The starting design was an antibody Fv set against the PRD domain of Staphylococcus epidermidis GlcT, straddling a target loop and the helices beside it. All structures and outcomes here were computed rather than measured, so they are plausible but unverified predictions.

Target: LGEDHVVQAVIESVNIINESGLITDDKNLVVALTDHIIYAYKRLKQHQMITNPFVIETKHLYSNAYNVARKVIDKLNKTLDVHFPEDEIGFIALHIASNSEKLSIH

Starting design: VH: QVQLQESGPGLVKPSQTLSLTCSFSGFSFSNLLYGVGWIRQPSGKGLEWLAHILGSDGKRYNPSLKSRLTISKDTSKNQVSLKITSVTAADTAVYFCAHYDLEYNYFDYWGQGTLVTVSS VL: DIQMTQSTSSLSASVGDRVTITCRASQSVNRQLNWYQQKPGKAVKLLIYYASDLQSGVPSRFSGSGSGTDYTLTISSLQQEDFATYFCQQTYSLPWTFGQGTKLEIK

Here is the predicted structure of the unmutated complex.
Amino acid sequence: LGEDHVVQAVIESVNIINESGLITDDKNLVVALTDHIIYAYKRLKQHQMITNPFVIETKHLYSNAYNVARKVIDKLNKTLDVHFPEDEIGFIALHIASNSEKLSIH
Amino acid sequence: QVQLQESGPGLVKPSQTLSLTCSFSGFSFSNLLYGVGWIRQPSGKGLEWLAHILGSDGKRYNPSLKSRLTISKDTSKNQVSLKITSVTAADTAVYFCAHYDLEYNYFDYWGQGTLVTVSS
Amino acid sequence: DIQMTQSTSSLSASVGDRVTITCRASQSVNRQLNWYQQKPGKAVKLLIYYASDLQSGVPSRFSGSGSGTDYTLTISSLQQEDFATYFCQQTYSLPWTFGQGTKLEIK
């Protein structure tokens, strides 16, 4: 699977995030998500575990970002024909929340 | 350029509270995946992770010292503080603060360290 | 807690040598292992993360390998500035733990 398919998956992911209304400027988000998703996909194909010890806290503190991140992961799984672990929802949620105009809202 | 600098009392008496401050520049807690961690090194010995705190305010403590440790941040001052209560001679060490990146689970930039001696 | 063991506490070598430093975990850490370099009077420096990924700005003579419980740091041609103490660290399970360190000395 070439990088073009991963880039398309990132574009689809950014669209989902933009439709949520959480983000006012997606420039930094696009860079961070592209780097993250490429790296996470590479590790997943190598059967490497991706660990995020803060998934539970992220789900509770940033619940809106977490719910959008779940939709993003569902789309990535379908587009790339993989199964990302729940830890990846946590990572995506923190990237969304870092770029949210309502940073203190969860 | 990420930079961190530790600040501490140098000398602390047994049973007192050790307070440390990490002042940093070159990154911001607005990135919720960024954090600061504390690691110590007793003289001639290895490194011991103590705690870290994220921009999201997520905190983790070494359970061997958990009841004695408190980590906190002051985002407006770019500072992170660590307190260790009820110190003993075993707490004598060089204390480092370091930038933590949750994306990679590593400490990529470290301060120079500050020596704290607990003297009876 | 996961214990990290660096069986060699001190290693002597000459400039130009190929040097290998080993690190063993008490259970699998699934390549979530970092290598750090410490010199007296200097800030600790991250060299390798995720077992084999080279940190930006680290010379290519440094490499990491391993899986499961057994990991290595290799310096392909030792330079004068590489004499230091090297620590492994696991980030698979909290509490995060370091190896005891391996001091690399001039032979």

With each chain numbered sequentially, heavy-chain Leu32 and Leu33 in CDR-H1 lay against the target helix running through Leu94 and Ser98. CDR-H2 gathered around target Phe54, while heavy-chain Glu103 in CDR-H3 reached target His36 and His95. The light chain followed the target loop from Gln48 to Thr51.

The first mutant carried light-chain W96Y, replacing a CDR-L3 tryptophan that had no stable contact with the target. It ranked higher and became the best design so far. The tyrosine only grazed target Pro53, but light-chain Gln32 and Tyr92 now packed against target Thr51, and Tyr92 added a backbone hydrogen bond. The smaller ring may have let its neighbors settle onto the loop.

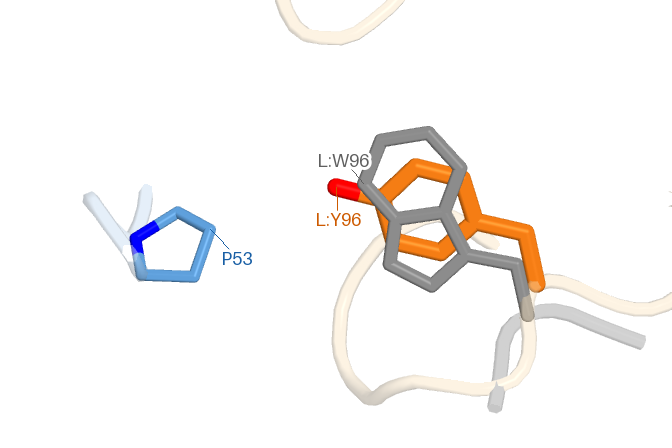
Light-chain W96Y beside target Pro53, with the old side chain gray, the new one orange and the target blue. Here and below, any dashes link polar atoms that lie close in one sampled model; the description keeps to bonds found in a majority of the models.

Next came heavy-chain S56T with light-chain R31N and Q32E. The serine had touched target Tyr62 and the arginine Gln48, while the glutamine lay against Ile50 and hydrogen-bonded to Thr51. This mutant slightly outperformed its parent in silico, and all three substitutions were kept. The threonine and glutamate preserved the old contacts, and the asparagine added a hydrogen bond to target Gln48, although light-chain Tyr92 lost its own to Thr51. The small gain could not be assigned to any one change.

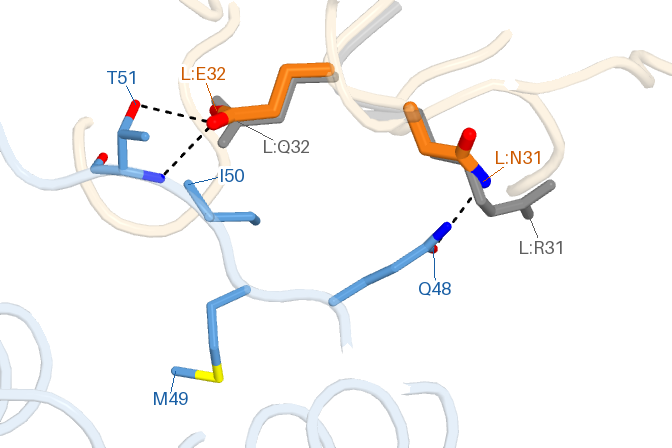
Light-chain Q32E and R31N along target Gln48, Met49, Ile50 and Thr51.

Heavy-chain L32E, H52M and E103H changed a leucine resting on target Tyr62, Ala97 and Ser98, a histidine against Phe54, and the glutamate hydrogen-bonded to His36 and His95. The mutant ranked far lower. The new glutamate formed a salt bridge with target Lys102 and the methionine still met Phe54, but heavy-chain His103 kept only the hydrogen bond to His36. Losing the link between the target histidines, or putting charge into a largely nonpolar patch, could have been responsible.

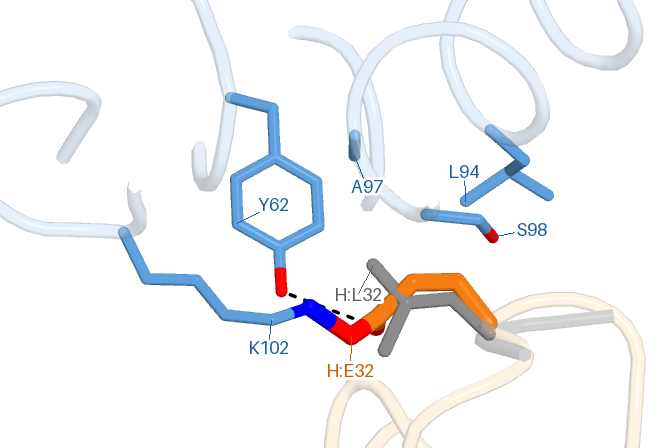
Heavy-chain L32E among target Tyr62, Leu94, Ala97, Ser98 and Lys102.

Heavy-chain Y34N, at a position without lasting target contact, was paired with light-chain N31G, which removed the amide bonded to target Gln48. The ranking hardly moved, and neither was retained. Glycine only brushed Gln48, suggesting that this hydrogen bond was dispensable.

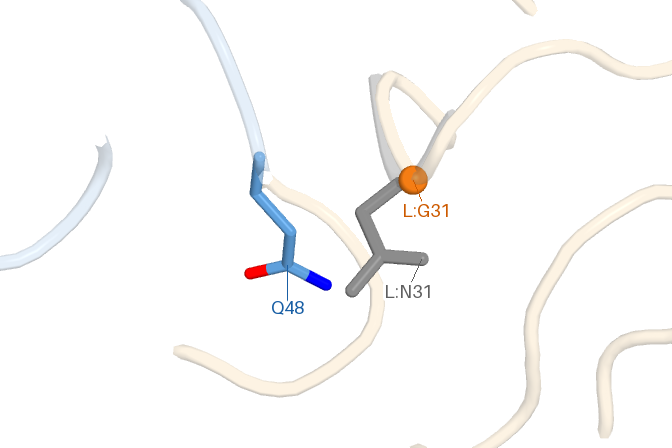
Light-chain N31G near target Gln48.

The same tyrosine was changed in heavy-chain Y34D, alongside light-chain L94F at a CDR-L3 leucine touching target Pro53. By the model, this mutant was about as likely to bind, and it was set aside. Neither new side chain engaged the target, but heavy-chain Leu102 picked up Pro53, perhaps compensating.

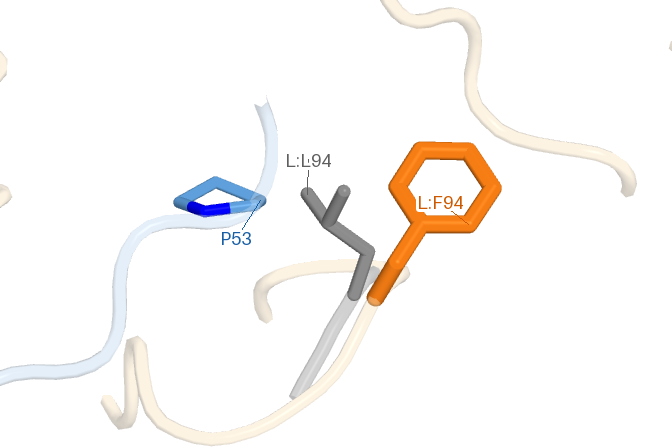
Light-chain L94F near target Pro53.

Heavy-chain L54F enlarged a CDR-H2 leucine lying against target Phe54, while light-chain N31K replaced the asparagine at target Gln48. The pair underperformed by a wide margin in silico. The lysine scarcely reached Gln48, and although the new ring met target Phe54, heavy-chain His52 and Leu102 both lost that residue. Since glycine had been tolerated at light-chain position 31, crowding by the ring seemed the likelier cause.

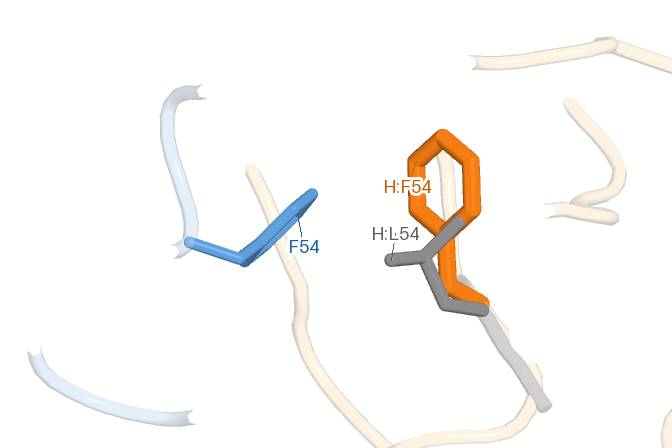
Heavy-chain L54F against target Phe54.

Heavy-chain Y104F took the hydroxyl from a tyrosine resting on target Tyr39, and light-chain E32N shortened the residue bonded to target Thr51. The result ranked level with the best design so far, which stayed in place. The phenylalanine only skimmed target Ile50, and the asparagine bonded to the Met49 backbone instead. A new backbone hydrogen bond from light-chain Thr91 to target Thr51 may have offset the losses.

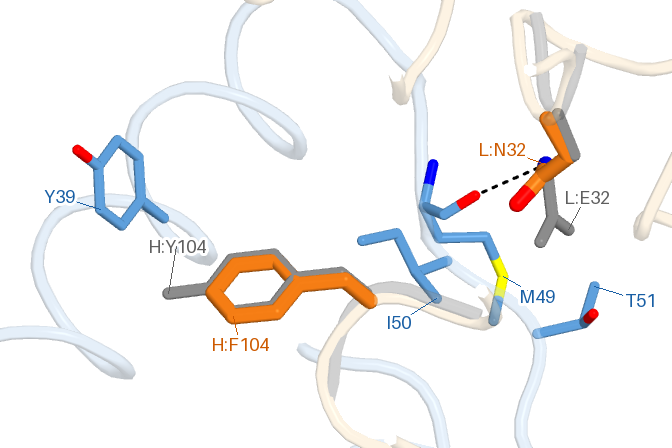
Light-chain E32N and heavy-chain Y104F with target Tyr39, Met49, Ile50 and Thr51.

Heavy-chain L32W, L54I and E103Y altered the leucine by target Tyr62 and Ser98, the leucine on Phe54, and the glutamate between His36 and His95. The model made this mutant far less likely to bind and could not place it reliably. Its contacts were therefore uninterpretable, though two bulky aromatics and a missing carboxylate could plausibly have disrupted the fit against the helices.

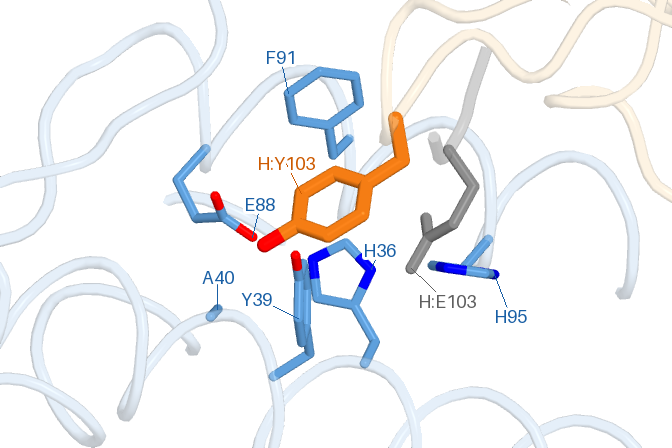
Heavy-chain E103Y with target His36, Tyr39, Phe91 and His95.

Light-chain N31H, on its own, exchanged the asparagine at target Gln48 for another hydrogen-bonding residue. It ranked about the same and was not adopted. Histidine reproduced both the packing and the hydrogen bond, apparently an even trade.

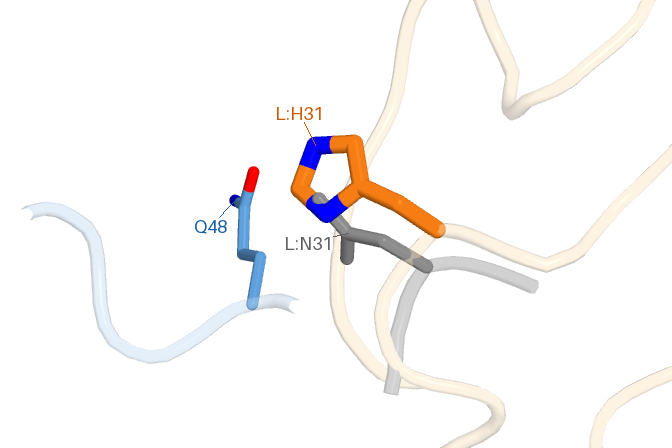
Light-chain N31H beside target Gln48.

Heavy-chain E103L put a hydrocarbon in place of the glutamate linking the two target histidines, and light-chain N30L replaced an asparagine that merely grazed target Gln48 and Met49. This mutant ranked far lower, and no trustworthy pose emerged. A leucine side chain cannot hydrogen-bond to histidine. Three steep drops now shared the loss of heavy-chain Glu103, implicating it, although it was never changed alone.

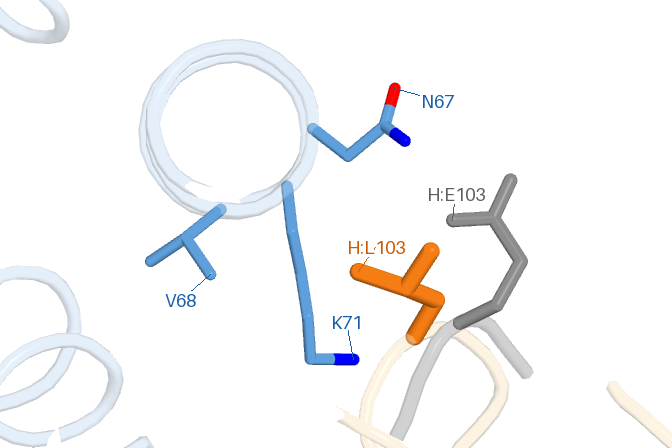
Heavy-chain E103L, with the old binder overlaid on the new pose, near target Asn67, Val68 and Lys71.

Heavy-chain T56W replaced the threonine on target Tyr62, while light-chain N30Q lengthened that same peripheral asparagine. Performance in silico was essentially unchanged, so the parent stood. The tryptophan spread across target Phe54, Glu57, Leu61, Tyr62 and Leu94, and the glutamine just reached Met49. The contacts did not explain why so much added packing brought no benefit.

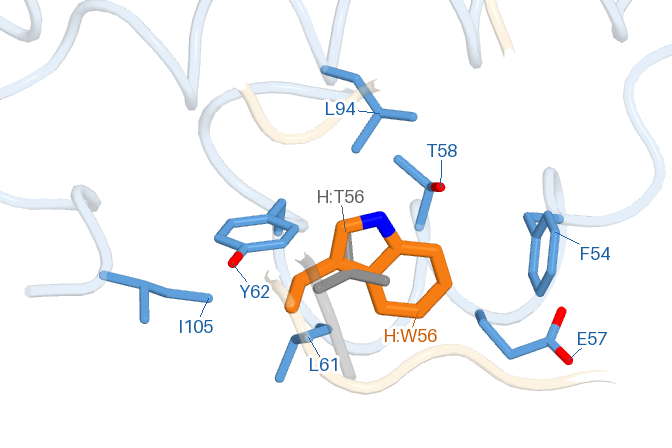
Heavy-chain T56W among target Phe54, Glu57, Leu61, Tyr62 and Leu94.

Light-chain N31R restored the original arginine in place of the asparagine bonded to target Gln48. The reversion ranked no differently to speak of and was not kept. Arginine packed against Gln48 without the hydrogen bond, again suggesting that the bond mattered little.

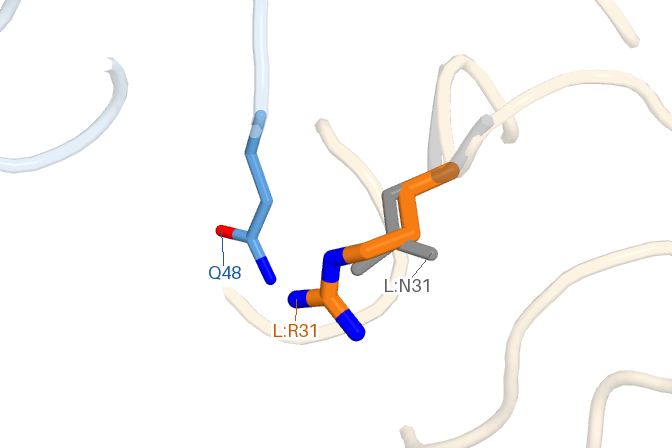
Light-chain N31R beside target Gln48.

Heavy-chain D57G and D101F removed aspartates from CDR-H2 and CDR-H3, neither in steady contact with the target. The mutant was more likely to bind, by the model, and became the best design so far. Neither replacement engaged the target either, though light-chain Tyr50 gained packing against target Met49. The benefit was presumably indirect, perhaps through loop shape or reduced negative charge, and the two substitutions could not be separated.

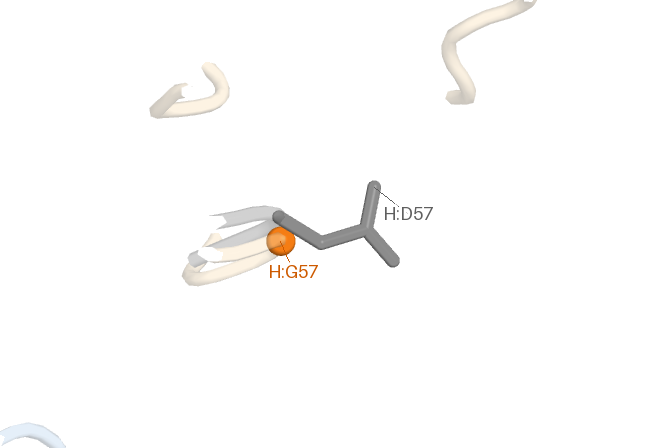
Heavy-chain D57G, with no target residue close enough to be drawn.

On that background, heavy-chain G58N added a side chain where glycine had only skirted target Phe54. It ranked about level, and the glycine stayed. The asparagine packed against target Phe54 and Glu57, but extra contact at this edge again seemed to count for little.

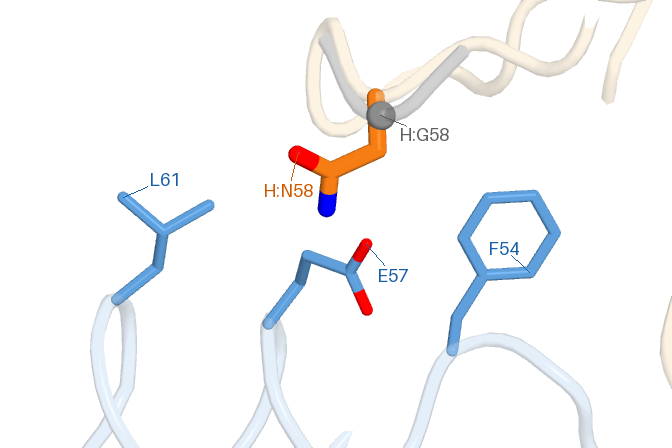
Heavy-chain G58N near target Phe54, Glu57 and Leu61.

Heavy-chain T56Y and N105W came with light-chain N30M. The threonine had touched target Tyr62, heavy-chain Asn105 had met target Ile50 and bonded to the Thr51 backbone, and the light-chain asparagine had brushed Met49. The combination underperformed in silico. The pose shifted, with the tryptophan against target Arg43 and Phe91, the tyrosine bonded to Glu57 and the methionine by Gln46 and Gln48. Heavy-chain His52 and Leu54 both left target Phe54. As heavy-chain position 56 had already accepted a large ring, the bulk at 105 was the stronger suspect.

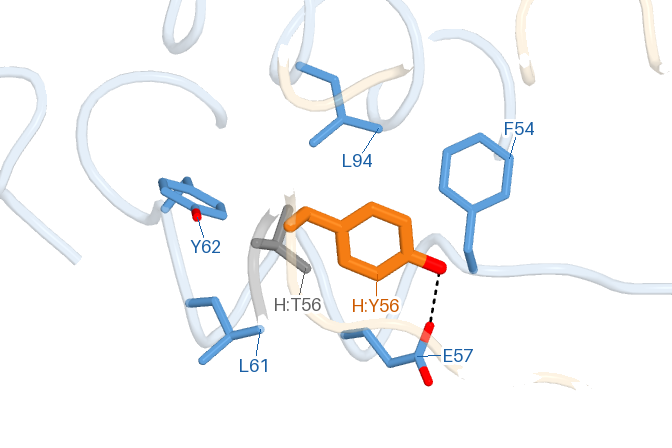
Heavy-chain T56Y among target Phe54, Glu57, Leu61, Tyr62 and Leu94.

Heavy-chain G58R, at the glycine near target Phe54, was combined with light-chain E32W and Y92P, both at residues touching target Thr51. The mutant ranked far lower, despite a salt bridge from the arginine to target Glu57. The tryptophan turned toward target Arg43 and Gln48, the proline made no stable contact, and heavy-chain Leu32 lost target Ala97 and Ser98. Removing two partners of Thr51 together, with proline constraining CDR-L3, may have unsettled the wider interface.

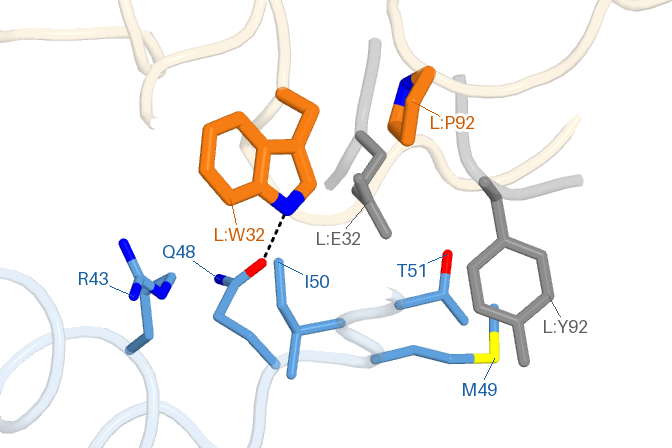
Light-chain E32W and Y92P with target Arg43 and Gln48 through Thr51.

Heavy-chain L54F, at the leucine on target Phe54, returned with heavy-chain N105K, at the asparagine against Ile50 and Thr51. This mutant was probably less likely to bind, by the model. Lysine kept the old contacts and added a hydrogen bond to the target Thr51 side chain. Heavy-chain His52 and Leu102 again lost target Phe54, consistent with crowding, though the penalty was less certain this time.

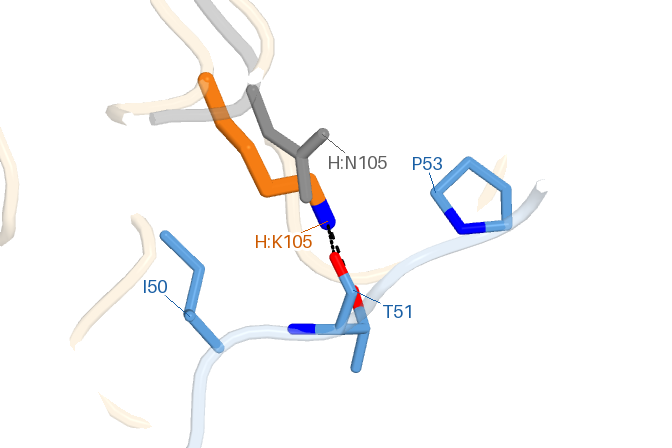
Heavy-chain N105K beside target Ile50, Thr51 and Pro53.

Light-chain E32M alone removed the carboxylate that lay against target Ile50 and bonded to Thr51. It performed much like its parent in silico and was not carried forward. Methionine made only glancing contact, and heavy-chain Asn105 also let go of the loop, so these particular polar contacts appeared not to be essential.

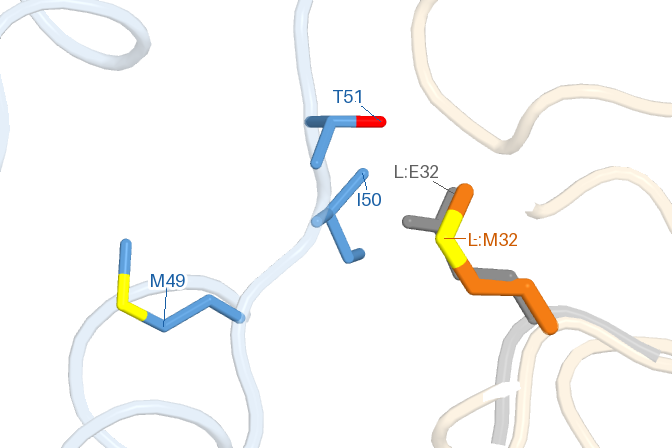
Light-chain E32M near target Met49, Ile50 and Thr51.

Heavy-chain S30Y and L102Y replaced a serine grazing target Ser98 and a leucine packed against Phe54 and Phe91. The mutant ranked far below the best design so far. Heavy-chain Tyr30 stayed marginal, whereas Tyr102 packed broadly and hydrogen-bonded to target Asn52 and the Phe54 backbone. Heavy-chain His52 and Asn105 lost contacts, but they had done so harmlessly with light-chain E32M, so the contacts alone did not explain the drop. A larger, more polar ring may have fitted this central site poorly.

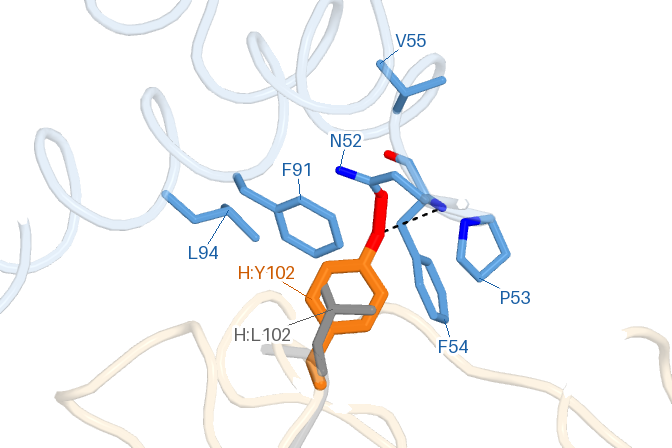
Heavy-chain L102Y among target Asn52, Pro53, Phe54, Phe91 and Leu94.

The best design overall carried heavy-chain S56T, D57G and D101F with light-chain R31N, Q32E and W96Y. It ranked far higher than the start, with a confidently predicted interface.

Final design: VH: QVQLQESGPGLVKPSQTLSLTCSFSGFSFSNLLYGVGWIRQPSGKGLEWLAHILGTGGKRYNPSLKSRLTISKDTSKNQVSLKITSVTAADTAVYFCAHYFLEYNYFDYWGQGTLVTVSS VL: DIQMTQSTSSLSASVGDRVTITCRASQSVNNELNWYQQKPGKAVKLLIYYASDLQSGVPSRFSGSGSGTDYTLTISSLQQEDFATYFCQQTYSLPYTFGQGTKLEIK

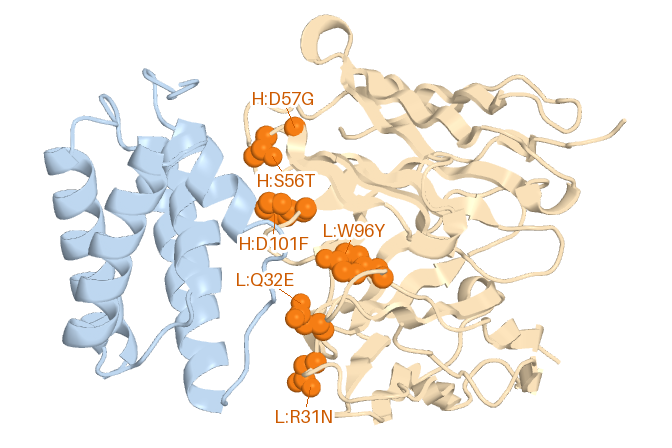
The final complex, with the target pale blue, the binder pale orange and side chains that differ from the start as orange spheres.

For this target, the predictions favored a carboxylate at heavy-chain position 103, linking target His36 and His95, and leucine-sized hydrophobes nearby: heavy-chain 32 and 33 on the helix around target Leu94, heavy-chain 54 on target Phe54, and heavy-chain 102 against Phe54 and Phe91. Heavy-chain His52 and Arg60 completed that patch, the arginine pairing with target Glu57. The target loop from Gln48 to Thr51 was held by modest polar side chains at heavy-chain 105 and light-chain 32, though the latter accepted methionine, and by light-chain Tyr50 and Tyr92.

The clearest predicted gains lay just outside the direct contacts, with tyrosine at light-chain 96 and the joint replacement of heavy-chain Asp57 and Asp101, while light-chain 31 and heavy-chain 56 tolerated variety. The predictions disfavored mutants that replaced heavy-chain Glu103 or Leu32, put aromatic rings at heavy-chain 54, 102 or 105, or combined light-chain Trp32 with Pro92. Those warnings all came from combined substitutions, but together they suggested preserving the fit of the core ahead of adding contacts.